Interviewer: A binding site that mixes greasy and charged groups poses a chemical problem: how can a binder cover the former without stranding the latter away from water? Here the target is the CRISPR-associated endoribonuclease Cas2 from an unclassified Thermoplasma, and the binder is a nanobody.

The target sequence is: MYAILVYDVDEKRVSKINKYLKRYLIWVQNSVFEGEITDALLNEMMEGLDERLEEGDSVILYKFKTKGYVDRFIIGEKRDLNVI

The starting nanobody is: QVQLQESGGGLVQPGGSLRLSCAASGDFSSMQEVGWYRQAPGHQRELVAVKIGDVITAYTESVKGRFTISRDNARKMVYLQMNSLKPEDTAVYYCNAVELGRRKSGPRIYDYWGQGTQVTVSS

Predicted structure:
Amino acid sequence: MYAILVYDVDEKRVSKINKYLKRYLIWVQNSVFEGEITDALLNEMMEGLDERLEEGDSVILYKFKTKGYVDRFIIGEKRDLNVI
Amino acid sequence: QVQLQESGGGLVQPGGSLRLSCAASGDFSSMQEVGWYRQAPGHQRELVAVKIGDVITAYTESVKGRFTISRDNARKMVYLQMNSLKPEDTAVYYCNAVELGRRKSGPRIYDYWGQGTQVTVSS
Repeated sequence: MYAILVYDVDEKRVSKINKYLKRYLIWVQNSVFEGEITDALLNEMMEGLDERLEEGDSVILYKFKTKGYVDRFIIGEKRDLNVI
Repeated sequence: QVQLQESGGGLVQPGGSLRLSCAASGDFSSMQEVGWYRQAPGHQRELVAVKIGDVITAYTESVKGRFTISRDNARKMVYLQMNSLKPEDTAVYYCNAVELGRRKSGPRIYDYWGQGTQVTVSS
């Protein structure tokens, strides 16, 4: 599958998080990573990322199952300010 | 935070084209991501296209090569150019913007949605 990961953490921890994510994905810019990854490696990456996250951090993961399906997963607090 | 308003929907014949526009008011430049979603009757809202930062653009497979998302920060606009439209593209299309906030308390991810615009592709 193809994954895109976007995160927001304290700037003091950005370098550590980037070093971790580079084991699995390609750094694009800022806190954005992407690349081909297996389900097993994706799960391993997300488990280790969760161990490194702190209160107030957030992660958005986009998964492209077969290029015909995109799913969006959010870790952290979310608020929808424009409920219709 | 932003407010979003879609326009440009309508009725078209198969093979036709439409350009959807999304006008933002407020602090659009702080939006990390912009996107278009659609919802057909009886279906869940699905991602159509997303633009993340300046360099990542992704599409759902059924629209790849036919649709193009673009963003104009100076004019606070998001566009979806839709070409070679098919009846299966019939849906309400929603503009989305995402802000990643850094706060000690309160929300960290803000999703903003427009009201939607109807696109109907007649057979």

Designer: All structures and binding effects here are computed predictions rather than experimental measurements. Numbering runs sequentially along each chain, not by an antibody scheme. Substitutions are always in the binder, and each trial is compared with the current lead, initially the starting design, whose placement on Cas2 is uncertain.

Interviewer: What does A58V+N96Q+P107L do?

Designer: Predicted affinity is lower. CDR2 gains a branched side chain at 58, while CDR3 gets a longer amide at 96 and trades a rigid proline for leucine. Neither version docks reliably, so contacts cannot explain the loss.

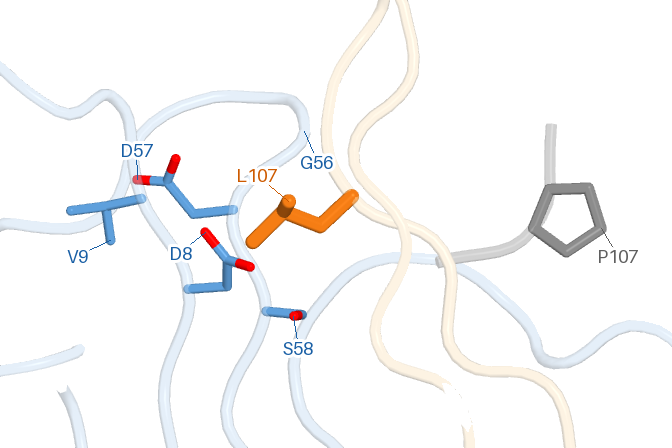
P107L, with the old binder laid onto the new pose, shows the old side chain in gray, the new in orange, and target residues including D8, D57 and S58 in blue. Each close-up shows one of several predicted models, with close polar atoms joined by dashes; the description keeps to bonds found in a majority of the models.

Interviewer: And V50D+D111N?

Designer: That pair comes out behind in the prediction. It puts a charge at a hydrophobic CDR2 position and removes one from CDR3. Burying aspartate is generally costly, but without a dependable pose that is only a possible cause.

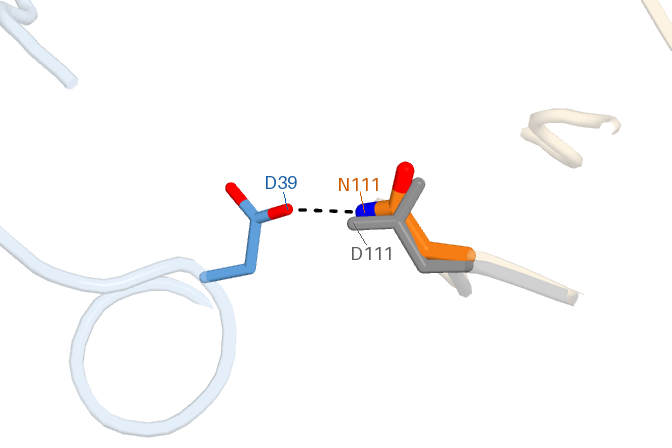
D111N is shown near target D39, with the old binder laid onto the new pose.

Interviewer: How about I52S+P107A?

Designer: It is inferior by the score. Serine takes hydrophobic bulk out of CDR2, and alanine frees the CDR3 backbone. What either residue touches remains unresolved.

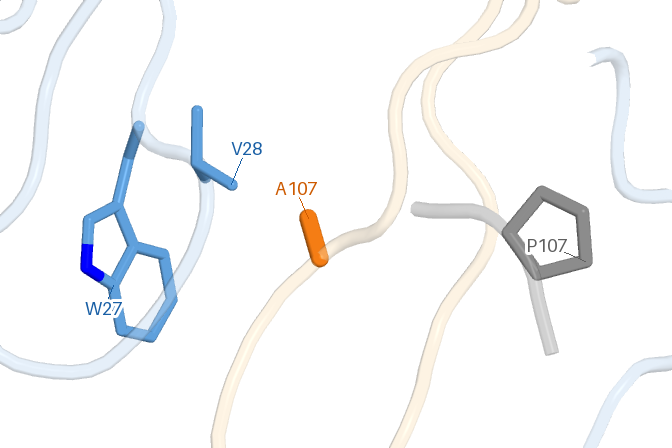
P107A appears with target W27 and V28, the old binder overlaid on the new pose.

Interviewer: What happens with R102W+P107D?

Designer: The change is computed to be unfavorable. CDR3 swaps a positive charge for a large aromatic ring and its proline for an acid. The loop becomes more negative, though I cannot say which target surface it faces.

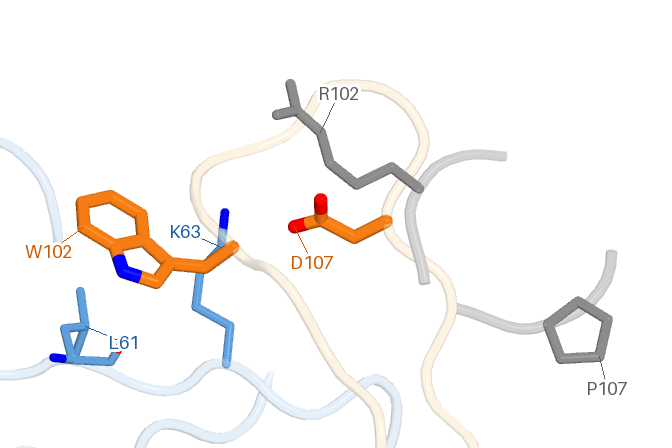
R102W+P107D is drawn beside target L61 and K63, with the old binder superposed on the new pose.

Interviewer: Next is I56K+Y59I+R108T.

Designer: This is predicted to destabilize the complex. CDR2 gains a charge and loses an aromatic ring, while a long CDR3 arginine becomes a short polar threonine. The docking is too doubtful to assign blame.

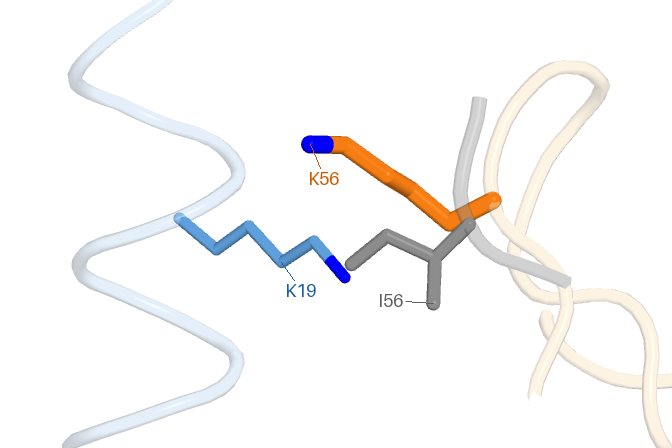
I56K is shown near target K19, the old binder placed on the new pose.

Interviewer: What of V98Y+G101R+R102W, all in CDR3?

Designer: Together they give lower predicted affinity. Two aromatic side chains enter and a flexible glycine goes. The extra bulk might restrict the loop, but no trustworthy interface supports that idea.

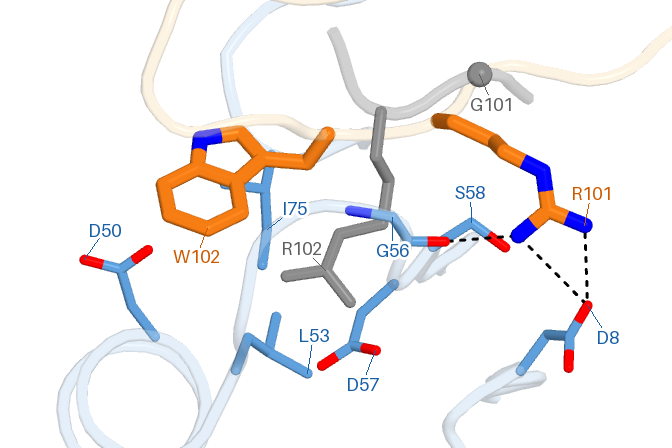
G101R+R102W appears with target residues including D8, D50 and D57, the old binder overlaid on the new pose.

Interviewer: How does I56V+G101Y fare?

Designer: It falls behind the current lead in the prediction. Valine trims one carbon from a CDR2 side chain, and tyrosine adds a ring where CDR3 has no side chain. The binding geometry stays unsettled, as does the cause.

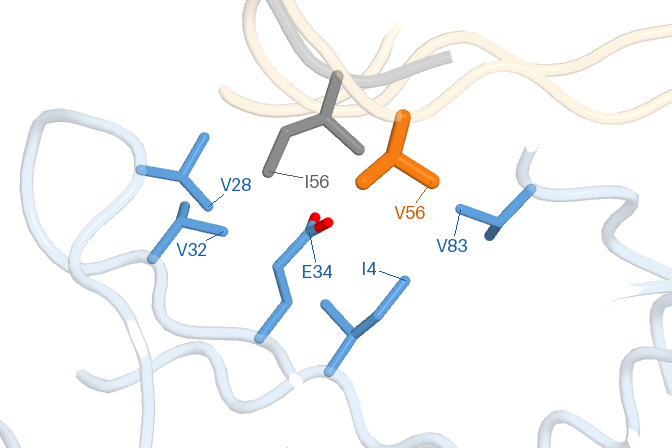
I56V is shown among target I4, V28, V32, E34 and V83.

Interviewer: And E33Y+V50W?

Designer: By the score, it is inferior. Large aromatics replace a CDR1 acid and a compact CDR2 valine. Such rings can bury plenty of surface where they fit, but no convincing fit emerges here.

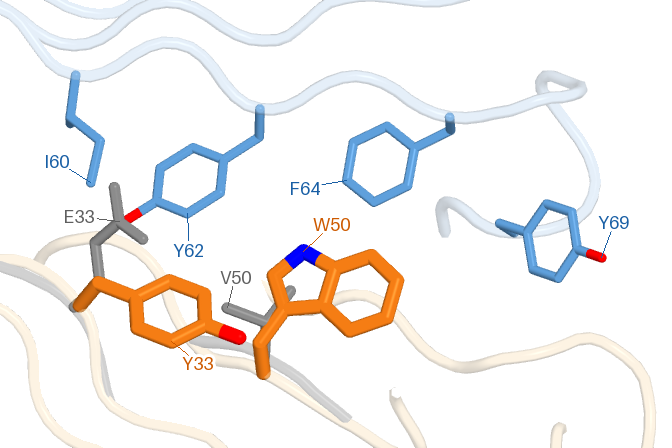
E33Y+V50W is drawn with target I60, Y62, F64 and Y69, the old binder laid onto the new pose.

Interviewer: What does A58K+Y59N+Y110F give?

Designer: An unfavorable computed result. Neighboring CDR2 residues become a lysine and a small amide, and a CDR3 tyrosine loses its hydroxyl. Their partners on Cas2, if any, cannot be identified.

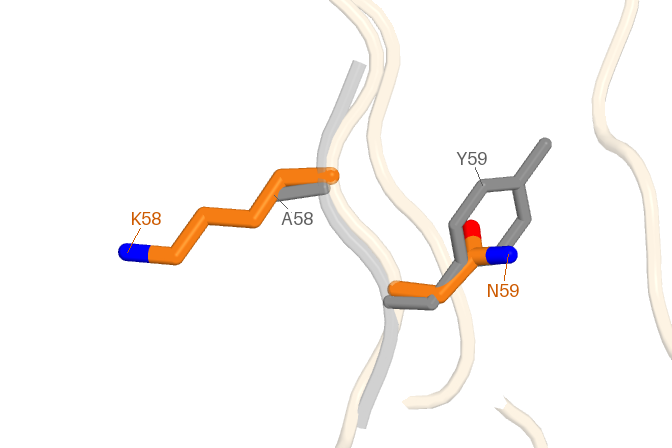
A58K+Y59N is shown with the old binder on the new pose and no target residue near enough to draw.

Interviewer: Consider I56K+V98R+Y112H.

Designer: Predicted affinity is lower again. Hydrophobic residues in CDR2 and CDR3 become positively charged, and position 112 takes a smaller, more polar ring. The added charges do not settle the nanobody onto a definite site.

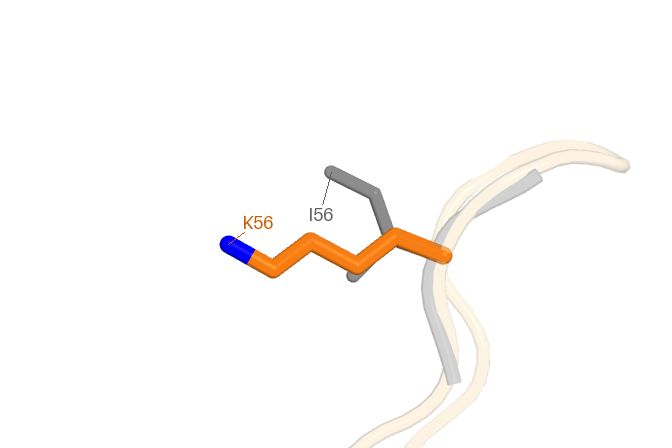
I56K appears with the old binder overlaid on the new pose and no target residue within drawing range.

Interviewer: What about I52V+P107Y?

Designer: The pair is predicted to destabilize the complex. It shortens a CDR2 side chain and replaces the CDR3 proline with an aromatic residue. Every trial so far that removes P107 fares worse, which may reflect a role in loop shape, but each carries other substitutions and lacks a reliable pose.

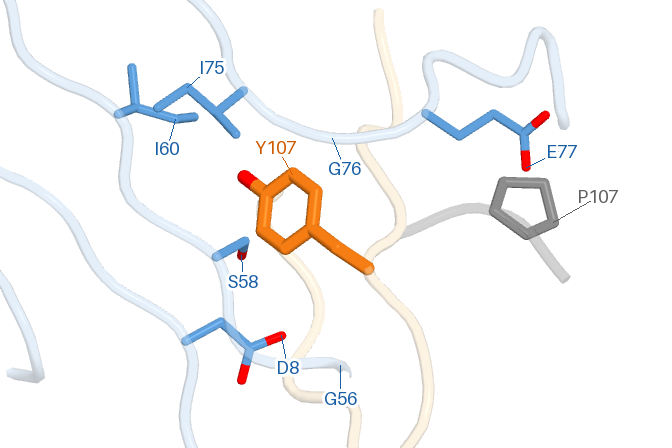
P107Y is shown with target residues including S58, I60 and E77, the old binder superposed on the new pose.

Interviewer: How does A58Q+L100F+Y112A compare?

Designer: It is inferior to the current lead by the score. CDR2 gains an amide, while CDR3 gains a ring at 100 and loses one at 112. The modelled complex is too uncertain to say why.

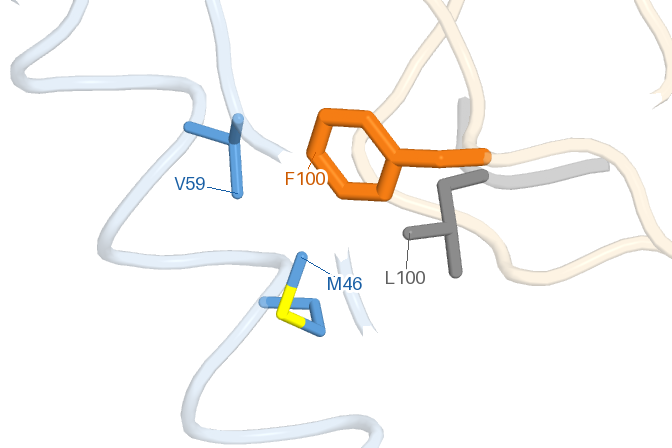
L100F appears near target M46 and V59, with the old binder placed on the new pose.

Interviewer: And A58P+L100I?

Designer: That is computed to be unfavorable. Proline constrains the CDR2 backbone and removes a hydrogen-bond donor, while isoleucine moves a CDR3 side chain's branch closer to the backbone. Either could alter local shape, although there are no dependable contacts to check.

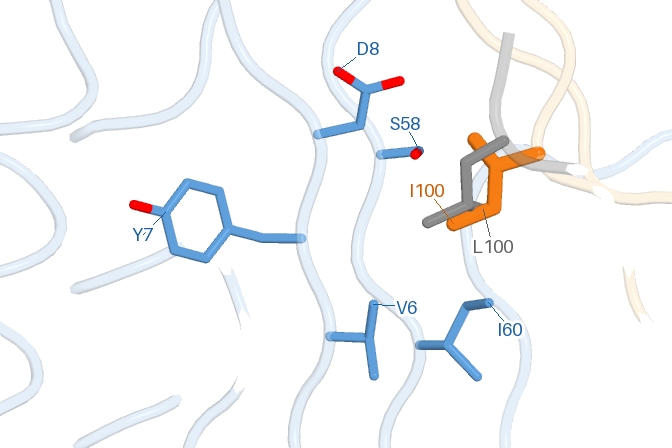
L100I is drawn among target V6, Y7, D8, S58 and I60.

Interviewer: What comes of G53F+D111V?

Designer: Predicted affinity is about the same. Hydrophobic side chains replace a CDR2 glycine and a CDR3 acid, and the placement remains ambiguous. The starting design is still the current lead, with no substitution carried forward.

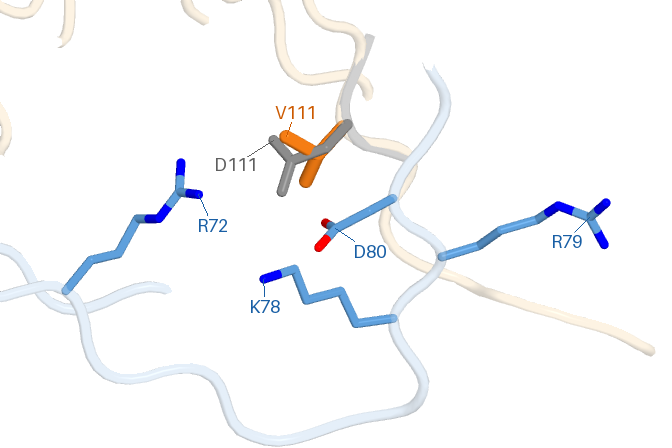
D111V is shown beside target R72, K78, R79 and D80.

Interviewer: What about E33V+V55T+I109V?

Designer: It comes out ahead in the prediction and becomes the current lead. There is now a pose clear enough to read. In CDR3, V109 rests against target I60 and K78, and its backbone hydrogen-bonds to the backbones of target E77 and R79. V33 in CDR1 only grazes target Y62, and T55 in CDR2 makes light contact with target V28 and Q29.

The smaller valine at 109 may let the backbones approach as paired strands do, and a neutral residue at 33 may suit its aromatic neighbor better than an acid. With simultaneous substitutions and no reliable earlier contacts, none can take the credit alone.

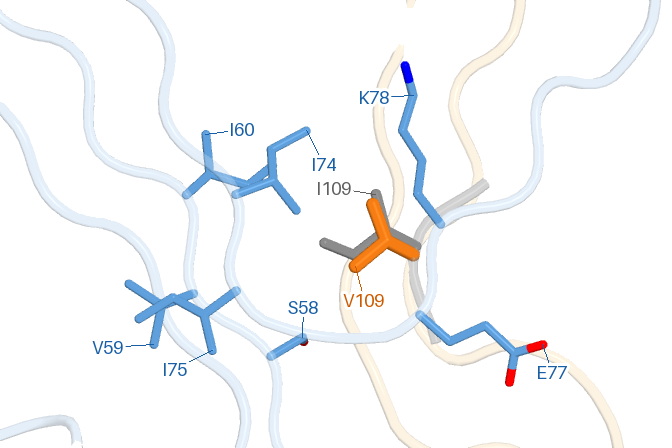
I109V appears with target residues including I60, I74, E77 and K78.

Interviewer: How does I52V+G53L do?

Designer: Predicted affinity is higher, so both CDR2 substitutions join the current lead. Beforehand, I52 lies against target I4, V6, V32 and Y62, while G53 just brushes target Q29. Afterward, V52 retains target V32, and L53 covers target Q29 and V32. CDR3 also gains contacts: L100 meets target S58, and R108 lies against target G76 and hydrogen-bonds to the backbone of target D57.

Leucine plausibly supplies nonpolar surface that glycine cannot, offsetting the reduced reach at 52. I52V also appears in an unfavorable pair with P107Y, so I would not call it beneficial by itself.

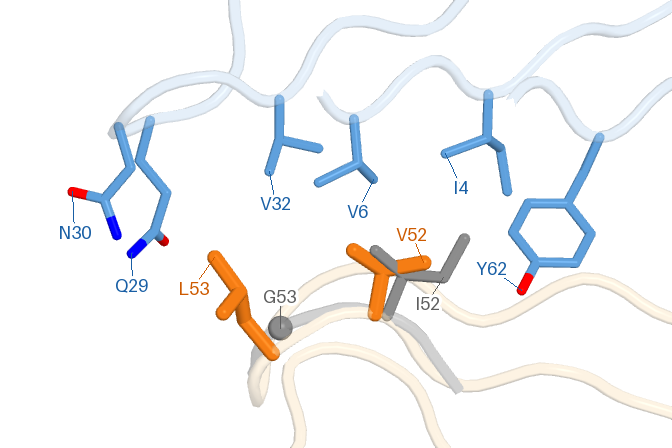
I52V+G53L is shown with target residues including I4, Q29, V32 and Y62.

Interviewer: And E99R+Y110W?

Designer: This CDR3 pair is predicted to stabilize the complex, and both are carried forward. Y110 scarcely reaches target R79, whereas W110 packs against it. Position 99 has no persistent target contact as either glutamate or arginine. Nearby, binder V109 gains contact with target G76, and binder D111 stops pressing against target D80.

Tryptophan's broad ring is a good partner for arginine, and less contact between acids may help too. Still, an indirect effect of the charge reversal at 99 cannot be excluded.

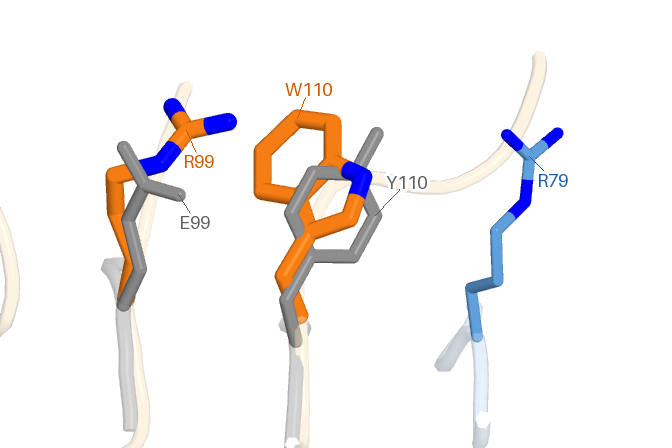
E99R+Y110W is drawn with target R79.

Interviewer: What does I56V+G101K do?

Designer: It is inferior by the score, so the current lead stands. In CDR2, V56 touches target I4, V28 and E34, just as isoleucine does. In CDR3, the backbone of G101 hydrogen-bonds to target S58, but K101 only skims target D8 and S58.

Elsewhere, binder L47 exchanges target Y62 and V70 for Y69, and binder V50 loses target F64. Binder V52 gains target V6, and the backbone of binder R102 gains a hydrogen bond to target D8. These gains apparently fail to repay the losses. Glycine may permit a close approach that larger residues hinder, consistent with the G101Y trial, but both trials also contain I56V.

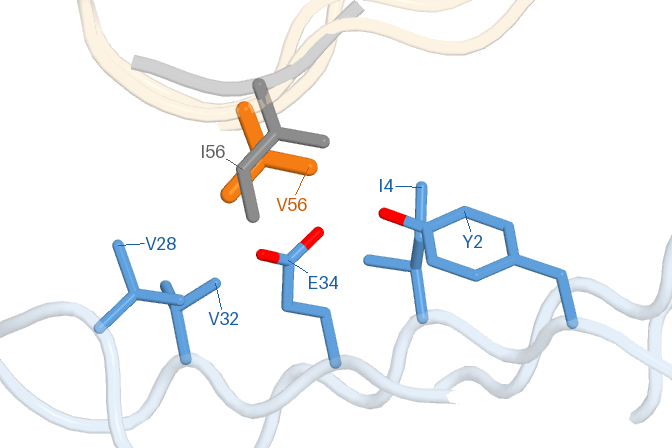
I56V appears among target Y2, I4, V28, V32 and E34.

Interviewer: And R102N+V109F?

Designer: Predicted affinity is far lower, and neither CDR3 substitution is kept. V109 nestles against target I74, G76 and K78, with backbone hydrogen bonds to target E77 and R79. F109 holds no lasting contact at all. R102 lies along target V9 and D10, whereas N102 meets target E11.

The pose shifts, and binder V50, V52 and A58 lose their packing on target F64, I4 and Y2, respectively. Binder R103 gains a salt bridge to target D57 and a hydrogen bond to the backbone of target G56, but also approaches the positive charge of target R13. My inference is that phenylalanine is too bulky for the backbone pairing, although R102N may share responsibility.

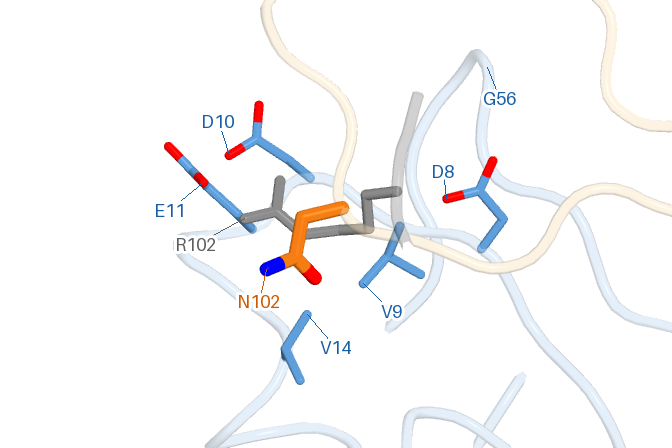
R102N is shown with target residues including V9, D10 and E11.

Interviewer: Which design is best overall?

Designer: The one carrying E33V+I52V+G53L+V55T+E99R+I109V+Y110W. It comes out far ahead of the start in the prediction, with moderate confidence in its modelled interface.

Its sequence is: QVQLQESGGGLVQPGGSLRLSCAASGDFSSMQVVGWYRQAPGHQRELVAVKVLDTITAYTESVKGRFTISRDNARKMVYLQMNSLKPEDTAVYYCNAVRLGRRKSGPRVWDYWGQGTQVTVSS

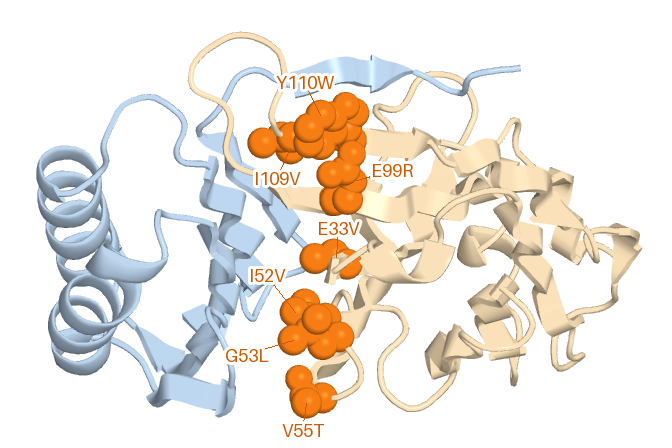
The whole final complex shows the target in pale blue and the binder in pale orange, with side chains that differ from the start as orange spheres.

Interviewer: So what does this target want from a binder?

Designer: The predictions favor small to medium aliphatic side chains over the largely hydrophobic face of its strands. Binder V33, V50 and framework L47 gather around target Y62, with the latter two also reaching target F64. Binder V52, L53 and I56 cover the patch around target I4, V28, Q29 and V32. Binder A58 meets target Y2 and F64, and binder L100 meets target V6, Y7 and I60.

They also favor a CDR3 that pairs backbone to backbone: binder R108, V109 and D111 with target E77 and R79, and binder R103 with target G56. The preferred design has a compact valine at 109, a broad aromatic at 110 against target R79, and glycine at 101 beside target S58. Its acid at 111 forms salt bridges with target R72 and K78, though it sits near the like-charged target D80.

The predictions argue against bulky residues at 101 and 109, charged or polar replacements at 50, 52 and 56, and loss of P107, which rests on target E77 and R79. These cautions come from combined substitutions, many with uncertain poses, so each is tentative. Overall, the computed preference is for snug hydrophobic coverage that leaves CDR3 room to reach the target's backbone.